The starting design was an antibody Fv that sat on a helix and the neighbouring strands of the addiction module toxin RelE from Alphaproteobacteria. Every structure and binding outcome described here was computed, not measured.

Target: MAEVVWSRRALSDLFAIRAYIGQFSPLAAQRMARRLRVAGDSLVNHPDRGRLVTATIRELVVISPYIIRYQITGDRVNVIRIRHAAQL

Starting design: VH: QVQLQQSGPRLVRPSQTLSLTCAISGDSVSSRGAFWSWIRQSPSRGLEWLGRTSVAIEGLNDYAVSVKSRITVNPDTSRNQFTLQLNSVTPEDTALYYCARGKPTPGSSLTYFDYWGQGTLVTVSS VL: QSALTQPASVSGSPGQSITISCTGTSSNIGDDDSVSWYQQHPDKAPKVLLYETSKRPSGVSSRFSGSKSGNTASLTISGLQAEDQADYHCSSVDDDGDVVFGGGTKLTVL

In silico complex, binder last:
């Protein structure tokens, strides 16, 4: 039974994404921010479904172009970053 | 063309509140995709980001960990400006204070500062 | 204390190329964070030279270029000129999501 915790950095990433999209569409920014928050919080269920990138770090890649990076520590899921998919 | 014009007192006593104003022309404080920011500079600390506000993201004020207990940044849409309030100042708050417009990037991480105010040297002294 | 490390000073002669480094960590610059660069002449506000590591705003000379490798971002100034003598600051984000600046590099043109 995992609890999902968002780091200050992950919350800052979410704000930056919202600000970037919001210059083009405030509604799209709200929708994307909600989708990312909901996707991260959904890791309380089946937290091992993200792909491994290191021994302890996983990535959830379901909301293109954004990637949710997280770690599982005991019964907790720690969302540590949201990053933009690399183009290289 | 965007210009940022600063105003406020240059001498503040210890324990008082430092208050500065940044007036915006050529843009709106309500502009989407802008973060209105305060940055200070001192010989001992170099450039130091203090915080930012965005009208477009309601309820967002984002403050540096080092000052978050003492700082407030407020937009004023009626005057097209934003303010800094830094409470309980000490001589270590003596610095050259800048306002700046921050712009987001396509990635998840950042702001760059494309327009800066002229700077206000604030001395905190008895 | 800055999360970004810059050399305190660099120097070069007119016409040379010089590089100023900005070193972060594997969790910021090394993990896809971009860097911005600012030029500051004495008694003047900083002026953005580069954003998103390598992009130049309109009006910035193509003599300024930027790159990133590993945990280090680099500003390169080619064809060094006397007016390039200034302080140079890098900026990125720390592990708390705060905007941070490097300690600054004084460039002397000899």
């Amino acid at each position: 039974m995992a609890e999902v915790v968002w780091s200050r950095r992950a919350l800052s990433d979410l704000f930056a994404i919202r600000a970037y999209i919001g210059q083009f569409s405030p509604l799209a920014a709200q929708r994307m921010a909600r989708r990312l928050r909901v996707a991260g919080d959904s890791l309380v269920n089946h937290p091992d479904r993200g792909r491994l990138v290191t021994a302890t770090i996983r990535e959830l890649v379901v909301i293109s172009p954004y990637i949710i990076r997280y770690q599982i520590t005991g019964d907790r899921v720690n969302v540590i970053r949201i990053r933009h998919a690399a183009q290289l | 063309q965007v210009q940022l014009q600063q105003s406020g007192p240059r001498l503040v006593r210890p324990s008082q509140t430092l208050s500065l104003t940044c007036a915006i022309s050529g843009d709106s404080v309500s502009s989407r995709g802008a973060f209105w920011s305060w940055i200070r500079q001192s010989p001992s600390r170099g450039l130091e980001w203090l915080g930012r506000t965005s009208v477009a993201i309601e309820g967002l004020n984002d403050y540096a960990v080092s000052v978050k207990s003492r700082i407030t940044v407020n937009p004023d849409t009626s005057r097209n400006q934003f303010t800094l309030q830094l409470n309980s100042v000490t001589p270590e708050d003596t610095a050259l204070y800048y306002c700046a417009r921050g712009k987001p990037t396509p990635g998840s991480s950042l702001t760059y500062f494309d327009y800066w105010g002229q700077g206000t040297l604030v001395t905190v002294s008895s | 204390q800055s999360a970004l490390t810059q050399p305190a000073s660099v120097s070069g002669s007119p016409g040379q190329s010089i590089t100023i480094s900005c070193t972060g960590t594997s969790s910021n610059i090394g993990d896809d964070d971009s860097v911005s660069w600012y030029q500051q002449h004495p008694d003047k506000a900083p002026k953005v030279l580069l954003y998103e590591t390598s992009k130049r705003p309109s009006g910035v000379s193509s003599r300024f270029s930027g790159s990133k490798s590993g945990n280090t971002a680099s500003l390169t100034i080619s064809g060094l000129q006397a007016e390039d003598q200034a302080d140079y600051h890098c900026s990125s984000v720390d592990d708390d999501g705060d905007v941070v600046f490097g300690g600054g590099t004084k460039l002397t043109v000899l």

Numbering is sequential along each chain, and residues without a chain label are the target's. The heavy-chain loops covered a largely nonpolar patch around Phe15, Ala19 and Tyr20. Light-chain aspartates paired with Arg8, Arg9, Arg69, Arg81 and Arg83, while heavy-chain Asp62 and Tyr63 also held Arg8 from the framework.

The first variant changed heavy-chain Leu60, which lay against Phe15, to Thr, and light-chain Gly97, which grazed Arg8, Arg9 and Ser12, to Tyr. Predicted affinity decreased, so the start remained the running best. The threonine still met Phe15 and the tyrosine leaned on Arg9 and Ser12, but light-chain Val93 lost Arg9, perhaps displaced by the ring.

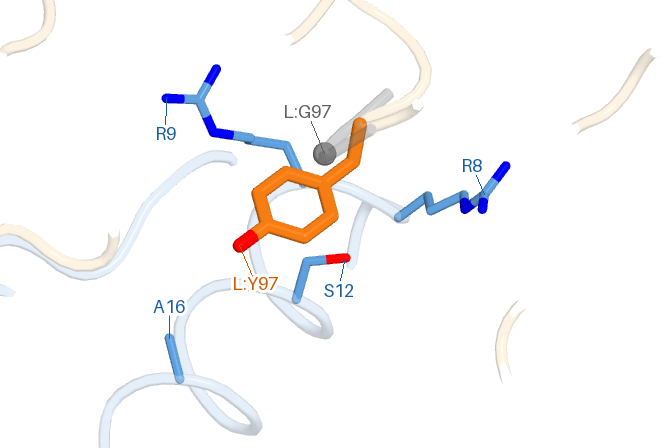
Light-chain Gly97 to Tyr beside Arg8, Arg9 and Ser12, with the old residue gray, the new one orange and the target's residues blue. These views use one predicted model apiece and draw its polar contacts as dashes; the text counts only contacts that most of the models share.

Next came heavy-chain Ser108 to Leu and light-chain Val93 to Ile. The serine had only skimmed Asp13, Ala16, Ile17 and Ile82, and the valine had rested on Arg9. This pair was predicted to bind better and became the running best. The leucine settled against Ala16, Ile17 and Tyr66, while the isoleucine kept Arg9. Either could have helped by burying more nonpolar surface.

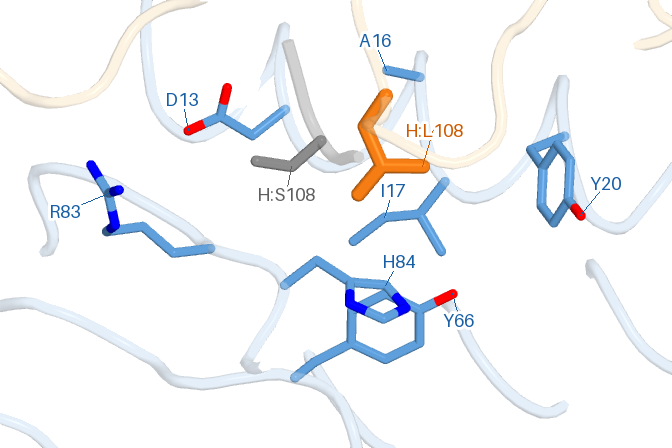
Heavy-chain Ser108 to Leu, with Ala16, Ile17 and Tyr66.

On that background, heavy-chain Ile57 to Tyr and Pro104 to Ile were combined with light-chain Ile93 back to Val. The first position had touched Phe15, Arg18 and Ala19, the second Ala19 and Tyr20, and the third Arg9. The set was predicted to weaken binding. The tyrosine hydrogen-bonded to the Gly22 backbone, but heavy-chain Leu60 left Phe15 and heavy-chain Asp62 lost its Arg8 salt bridge, suggesting a shifted fit.

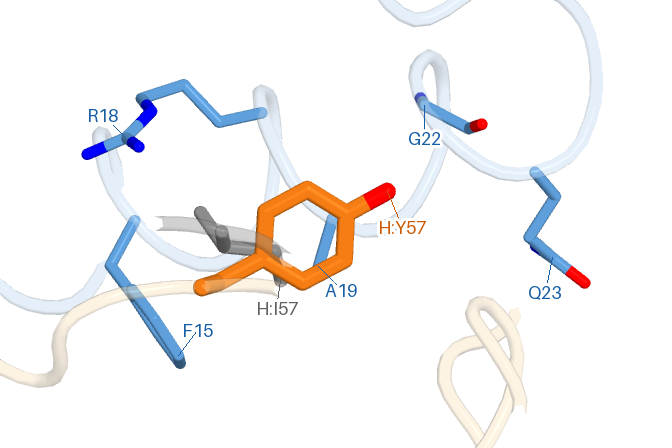
Heavy-chain Ile57 to Tyr near Phe15, Ala19 and Gly22.

Three heavy-chain mutations followed: Arg32 to Val, Gly107 to Asp and Leu108 back to Ser. The arginine had lain on Gln23 and Pro26, the glycine had brushed Gln87, and the leucine had covered Ala16, Ile17 and Tyr66. Predicted affinity increased, making this the running best. The valine sat on Gly22, the aspartate hardly reached the target, and the serine had no stable partner. Heavy-chain Lys103 and Ser109 gained hydrogen bonds to Gln23 and Arg9, respectively, so the loops may have seated better, though no single mutation can be credited.

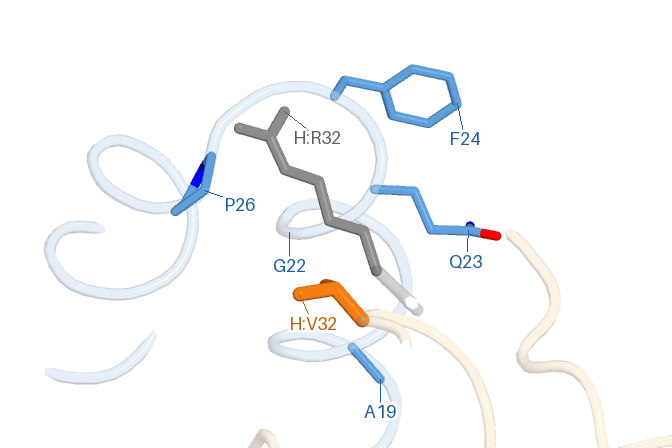
Heavy-chain Arg32 to Val beside Gly22, Gln23 and Pro26.

Heavy-chain Ile57, now touching Phe15, was then mutated to Tyr alone. The variant was predicted to bind worse. The ring kept Phe15, but the light-chain contacts rearranged: light-chain Asp31 took Arg69 from light-chain Asp32, and light-chain Asp95 lost Arg9. The extra bulk may have nudged the whole Fv.

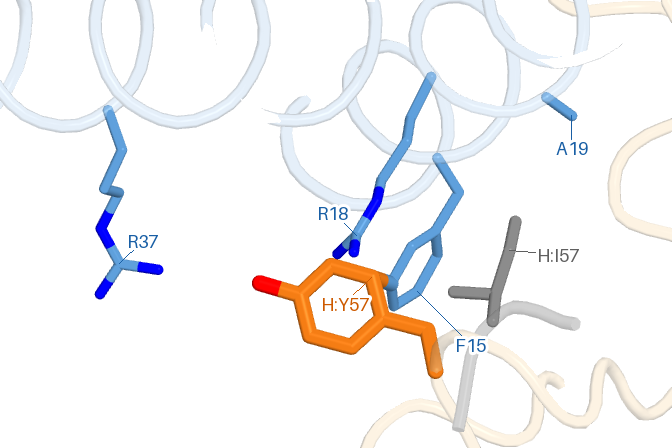
Heavy-chain Ile57 to Tyr, with Phe15, Arg18 and Ala19.

Another variant joined heavy-chain Val32 to Asn and Asp107 to Tyr with light-chain Gly97 to Glu. The valine had sat on Gly22, the aspartate had grazed His84, Ala86 and Gln87, and the glycine had brushed Arg8 and Arg9. Predicted affinity decreased sharply. Yet the asparagine kept Gly22, the tyrosine engaged His84 and Gln87, and the glutamate paired with Arg9. Losses elsewhere, including the bond from heavy-chain Ser109 to Arg9, may have outweighed those gains.

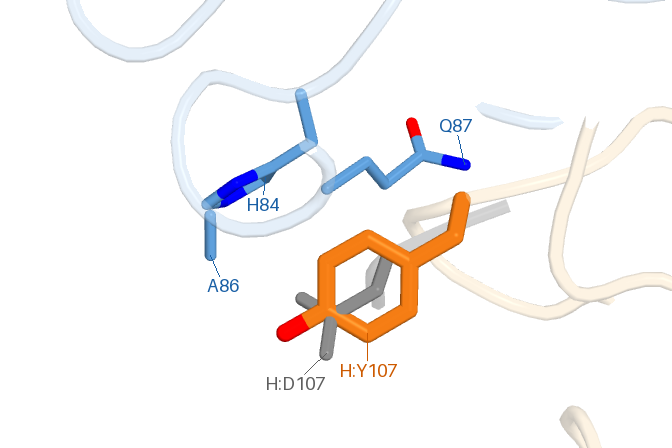
Heavy-chain Asp107 to Tyr near His84, Ala86 and Gln87.

Heavy-chain Ile57 to Glu, at the Phe15 contact, was paired with light-chain Asp95 to Gln, at a salt bridge to Arg9. Predicted affinity was essentially unchanged, and the running best stood. The glutamate formed a salt bridge with Arg18 and touched Ala19, while the glutamine all but released Arg9. One ion pair plausibly made up for the other.

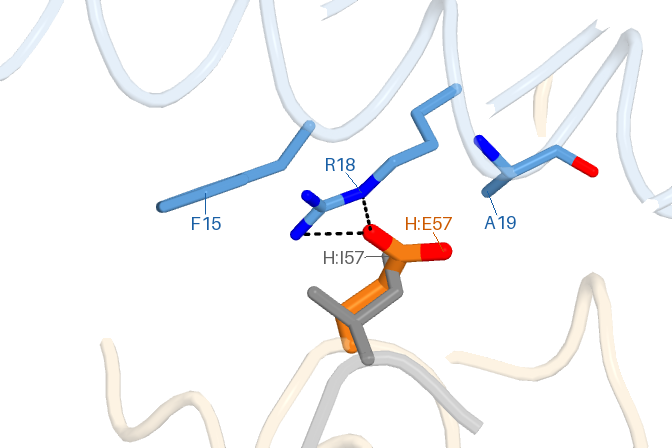
Heavy-chain Ile57 to Glu beside Phe15, Arg18 and Ala19.

Heavy-chain Ser109 to Val came with light-chain Ile93 to Glu and Asp96 to Tyr. The serine had hydrogen-bonded to Arg9 and Asp13, the isoleucine had held Arg9, and the aspartate's backbone had bonded to Arg8. Together they were predicted to diminish binding greatly. The tyrosine preserved that backbone bond, but the valine merely pressed against Asp13 and Ile17, and the glutamate scarcely reached Arg9. A looser hold on Arg9 and Asp13 was the likely cost.

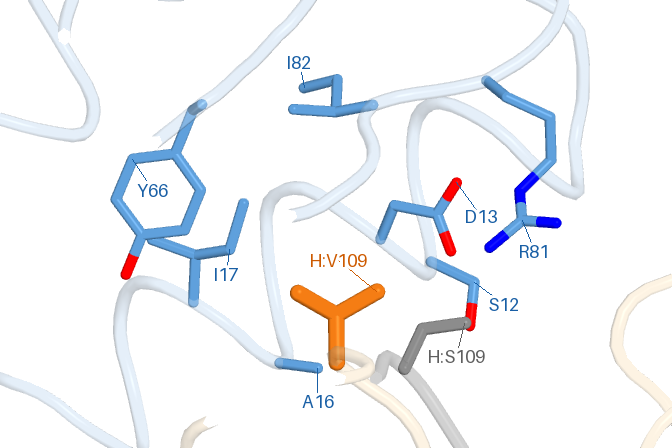
Heavy-chain Ser109 to Val, with Ser12, Asp13 and Ile17.

Heavy-chain Pro104, which rested on Ala19 and Tyr20, was changed to Gly, and light-chain Asp98, salt-bridged to Arg8, to Trp. This variant was predicted to bind far worse. The glycine made only glancing contact, and the tryptophan lay against Arg8 with no charge to pair. Heavy-chain Tyr63 also lost its backbone bond to Arg8. Both a floppier loop and the missing salt bridge could have contributed.

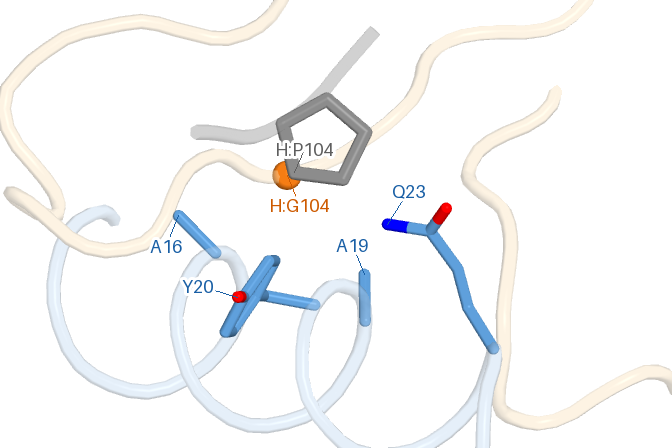
Heavy-chain Pro104 to Gly near Ala19 and Tyr20.

The next variant carried heavy-chain Val32 to Arg with light-chain Ile93 to Val and Asp98 to Glu, at positions contacting Gly22, Arg9 and Arg8, respectively. The combination was expected to hurt binding. All three kept their partners, including the Arg8 salt bridge, so beyond light-chain Asp95 losing Arg9 the contacts explained little.

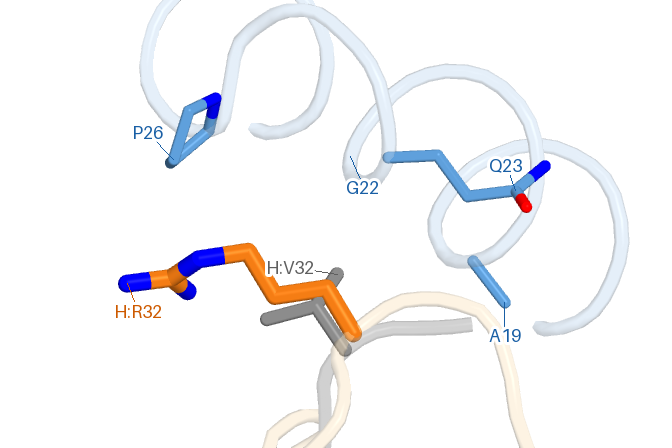
Heavy-chain Val32 to Arg beside Gly22 and Pro26.

Light-chain Gly97, in faint contact with Arg8 and Arg9, was mutated to Tyr by itself. Predicted affinity decreased steeply. The complex could not be modelled with confidence, leaving no reliable contacts to inspect. Possibly the loop had too little room for a ring.

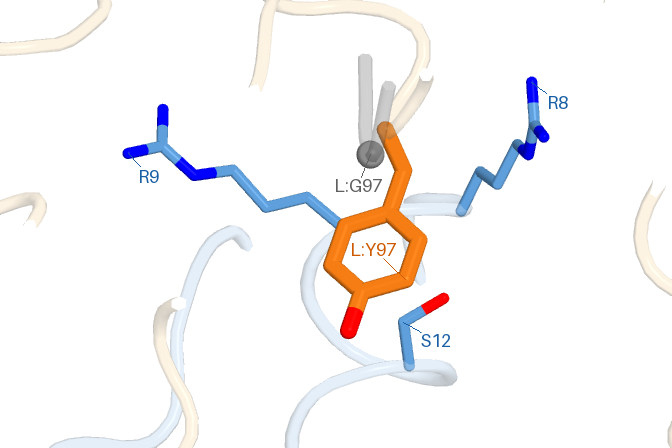
Light-chain Gly97 to Tyr, with Arg8, Arg9 and Ser12.

Heavy-chain Lys103 to Pro was tried with light-chain Asp33 to Thr. The lysine had hydrogen-bonded to Gln23, and the aspartate had bridged Arg9 and Arg81. The pair was predicted to weaken binding. The proline found no lasting contact and the threonine only brushed Gln87, so the cost probably lay in those lost polar interactions.

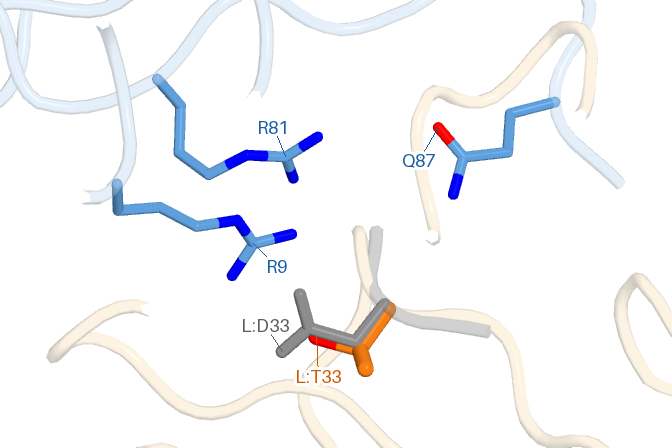
Light-chain Asp33 to Thr near Arg9, Arg81 and Gln87.

Heavy-chain Leu60, lying against Phe15, was changed to Tyr. This was predicted to strengthen binding, and the variant became the running best. The tyrosine stayed on Phe15, and light-chain Gly97 gained a backbone hydrogen bond to Arg8. An aromatic ring probably offered Phe15 a broader surface than leucine or the threonine tried earlier.

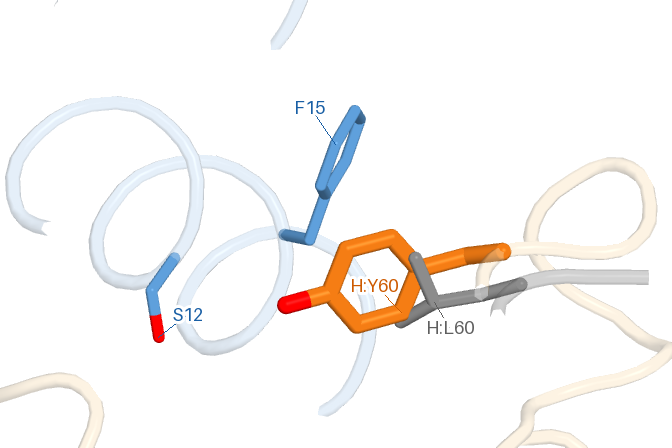
Heavy-chain Leu60 to Tyr beside Ser12 and Phe15.

Light-chain Gly97, with its backbone now bonded to Arg8, was mutated to Glu. The variant was predicted to bind much worse. The glutamate made a salt bridge with Arg9, but the Arg8 bond disappeared, as did a backbone bond from light-chain Asp94 to Arg9. Taken with the tyrosine results, this suggested that the loop needed glycine's small size or backbone freedom more than another charge.

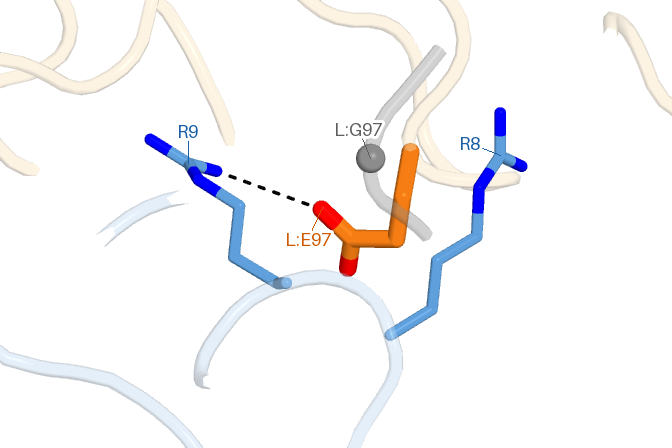
Light-chain Gly97 to Glu, with Arg8 and Arg9.

Heavy-chain Pro104 to Phe, at the contact with Ala19 and Tyr20, was combined with light-chain Asp98 to Trp, at the Arg8 salt bridge. A large decrease in predicted affinity followed. The phenylalanine lay on Phe15, Ala16 and Ala19, apparently displacing heavy-chain Phe35 from the two alanines. The tryptophan again touched Arg8 without replacing the ion pair.

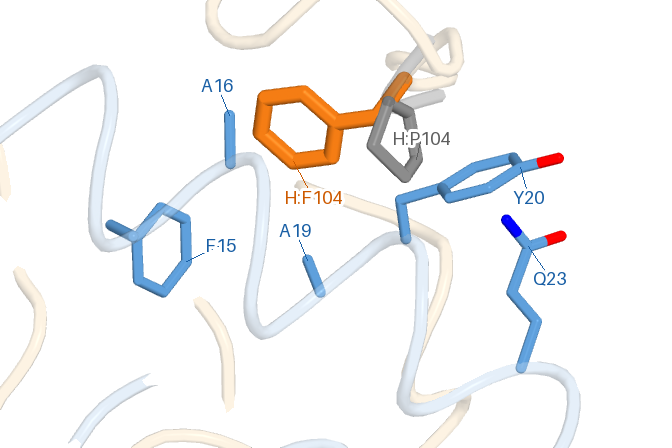
Heavy-chain Pro104 to Phe near Phe15, Ala16 and Ala19.

Heavy-chain Glu58, salt-bridged to Arg18, went to Ser, while heavy-chain Pro104, on Ala19 and Tyr20, went to Ile. These mutations were expected to hurt binding badly. The serine had no steady partner, the isoleucine only skimmed the helix, and heavy-chain Lys103 lost Gln23. Two loops seemed to have loosened at once.

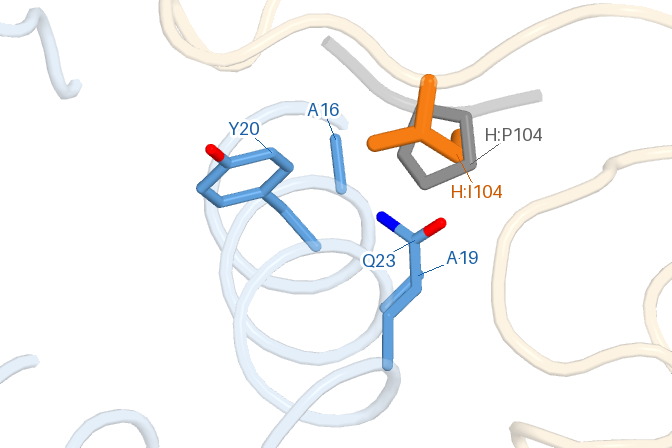
Heavy-chain Pro104 to Ile beside Ala16, Ala19 and Tyr20.

Light-chain Asp98, paired with Arg8, was changed to Tyr alone. This was predicted to diminish binding severely. The ring lay against Arg8, but both the salt bridge and the backbone bond from heavy-chain Tyr63 were gone. Tryptophan had produced the same pattern, suggesting that the carboxylate also positioned Arg8 for its other partners.

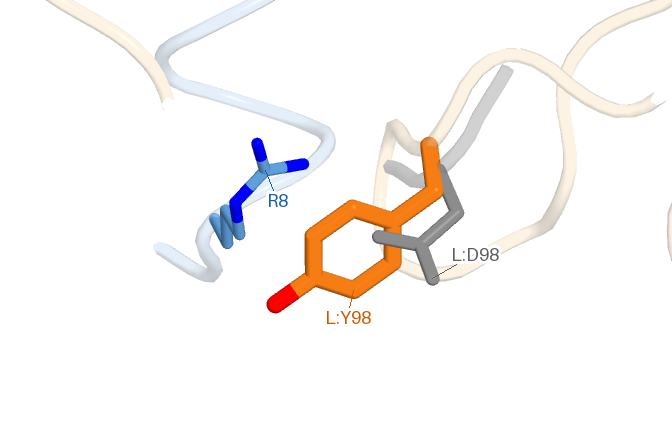
Light-chain Asp98 to Tyr, with Arg8.

Heavy-chain Gly33 to Lys, Pro104 to Ile and Asp107 to Leu were made together. The glycine had grazed Ala19 and Gln23, the proline had rested on Ala19 and Tyr20, and the aspartate's backbone had bonded to Gln87. Predicted affinity decreased. The lysine met Gln23, the isoleucine kept the proline's partners, and the leucine touched His84 and Gln87. That packing apparently did not repay the loss of the Gln87 bond and of the bond from heavy-chain Lys103 to Gln23.

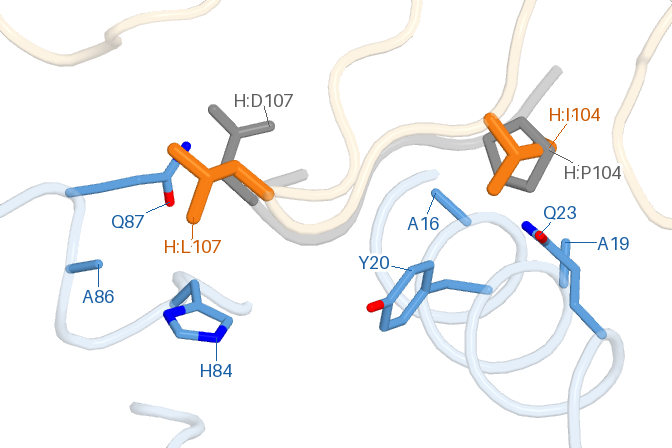
Heavy-chain Pro104 to Ile and Asp107 to Leu, with Ala19, Tyr20, His84 and Gln87.

The best design overall was the variant that introduced heavy-chain Leu60 to Tyr. It also carried heavy-chain Arg32 to Val and Gly107 to Asp, and light-chain Val93 to Ile. Its interface was modelled confidently, and it was predicted to bind far better than the start.

Final design: VH: QVQLQQSGPRLVRPSQTLSLTCAISGDSVSSVGAFWSWIRQSPSRGLEWLGRTSVAIEGYNDYAVSVKSRITVNPDTSRNQFTLQLNSVTPEDTALYYCARGKPTPDSSLTYFDYWGQGTLVTVSS VL: QSALTQPASVSGSPGQSITISCTGTSSNIGDDDSVSWYQQHPDKAPKVLLYETSKRPSGVSSRFSGSKSGNTASLTISGLQAEDQADYHCSSIDDDGDVVFGGGTKLTVL

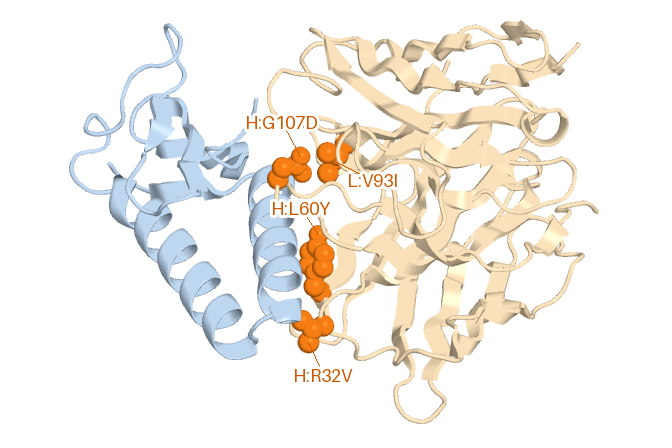
The final complex, with the target pale blue, the binder pale orange and side chains that differ from the start as orange spheres.

The predictions favored a binder that met this target's arginines with well-placed acids and backbone hydrogen bonds. The clearest cases were light-chain Asp98 and Gly97, both at Arg8, where single substitutions were very costly. Heavy-chain Asp62 and Tyr63 completed that site. Light-chain Asp32 and Asp33 between them paired with Arg9, Arg69, Arg81 and Arg83, and heavy-chain Glu58 paired with Arg18.

Along the helix, the predictions favored an aromatic ring at heavy-chain position 60 against Phe15. They also leaned toward compact heavy-chain Val32 on Gly22, rigid heavy-chain Pro104 on Ala19 and Tyr20, nonpolar light-chain Ile93 along Arg9, and hydrogen-bonding side chains at heavy-chain positions 103 and 109, although those preferences came only from combined mutations. They disfavored tyrosine at heavy-chain position 57, a bulky or charged residue at light-chain position 97, and a ring in place of the acid at light-chain position 98. Added contacts seldom raised predicted affinity when they disturbed the network around Arg8 and Arg9.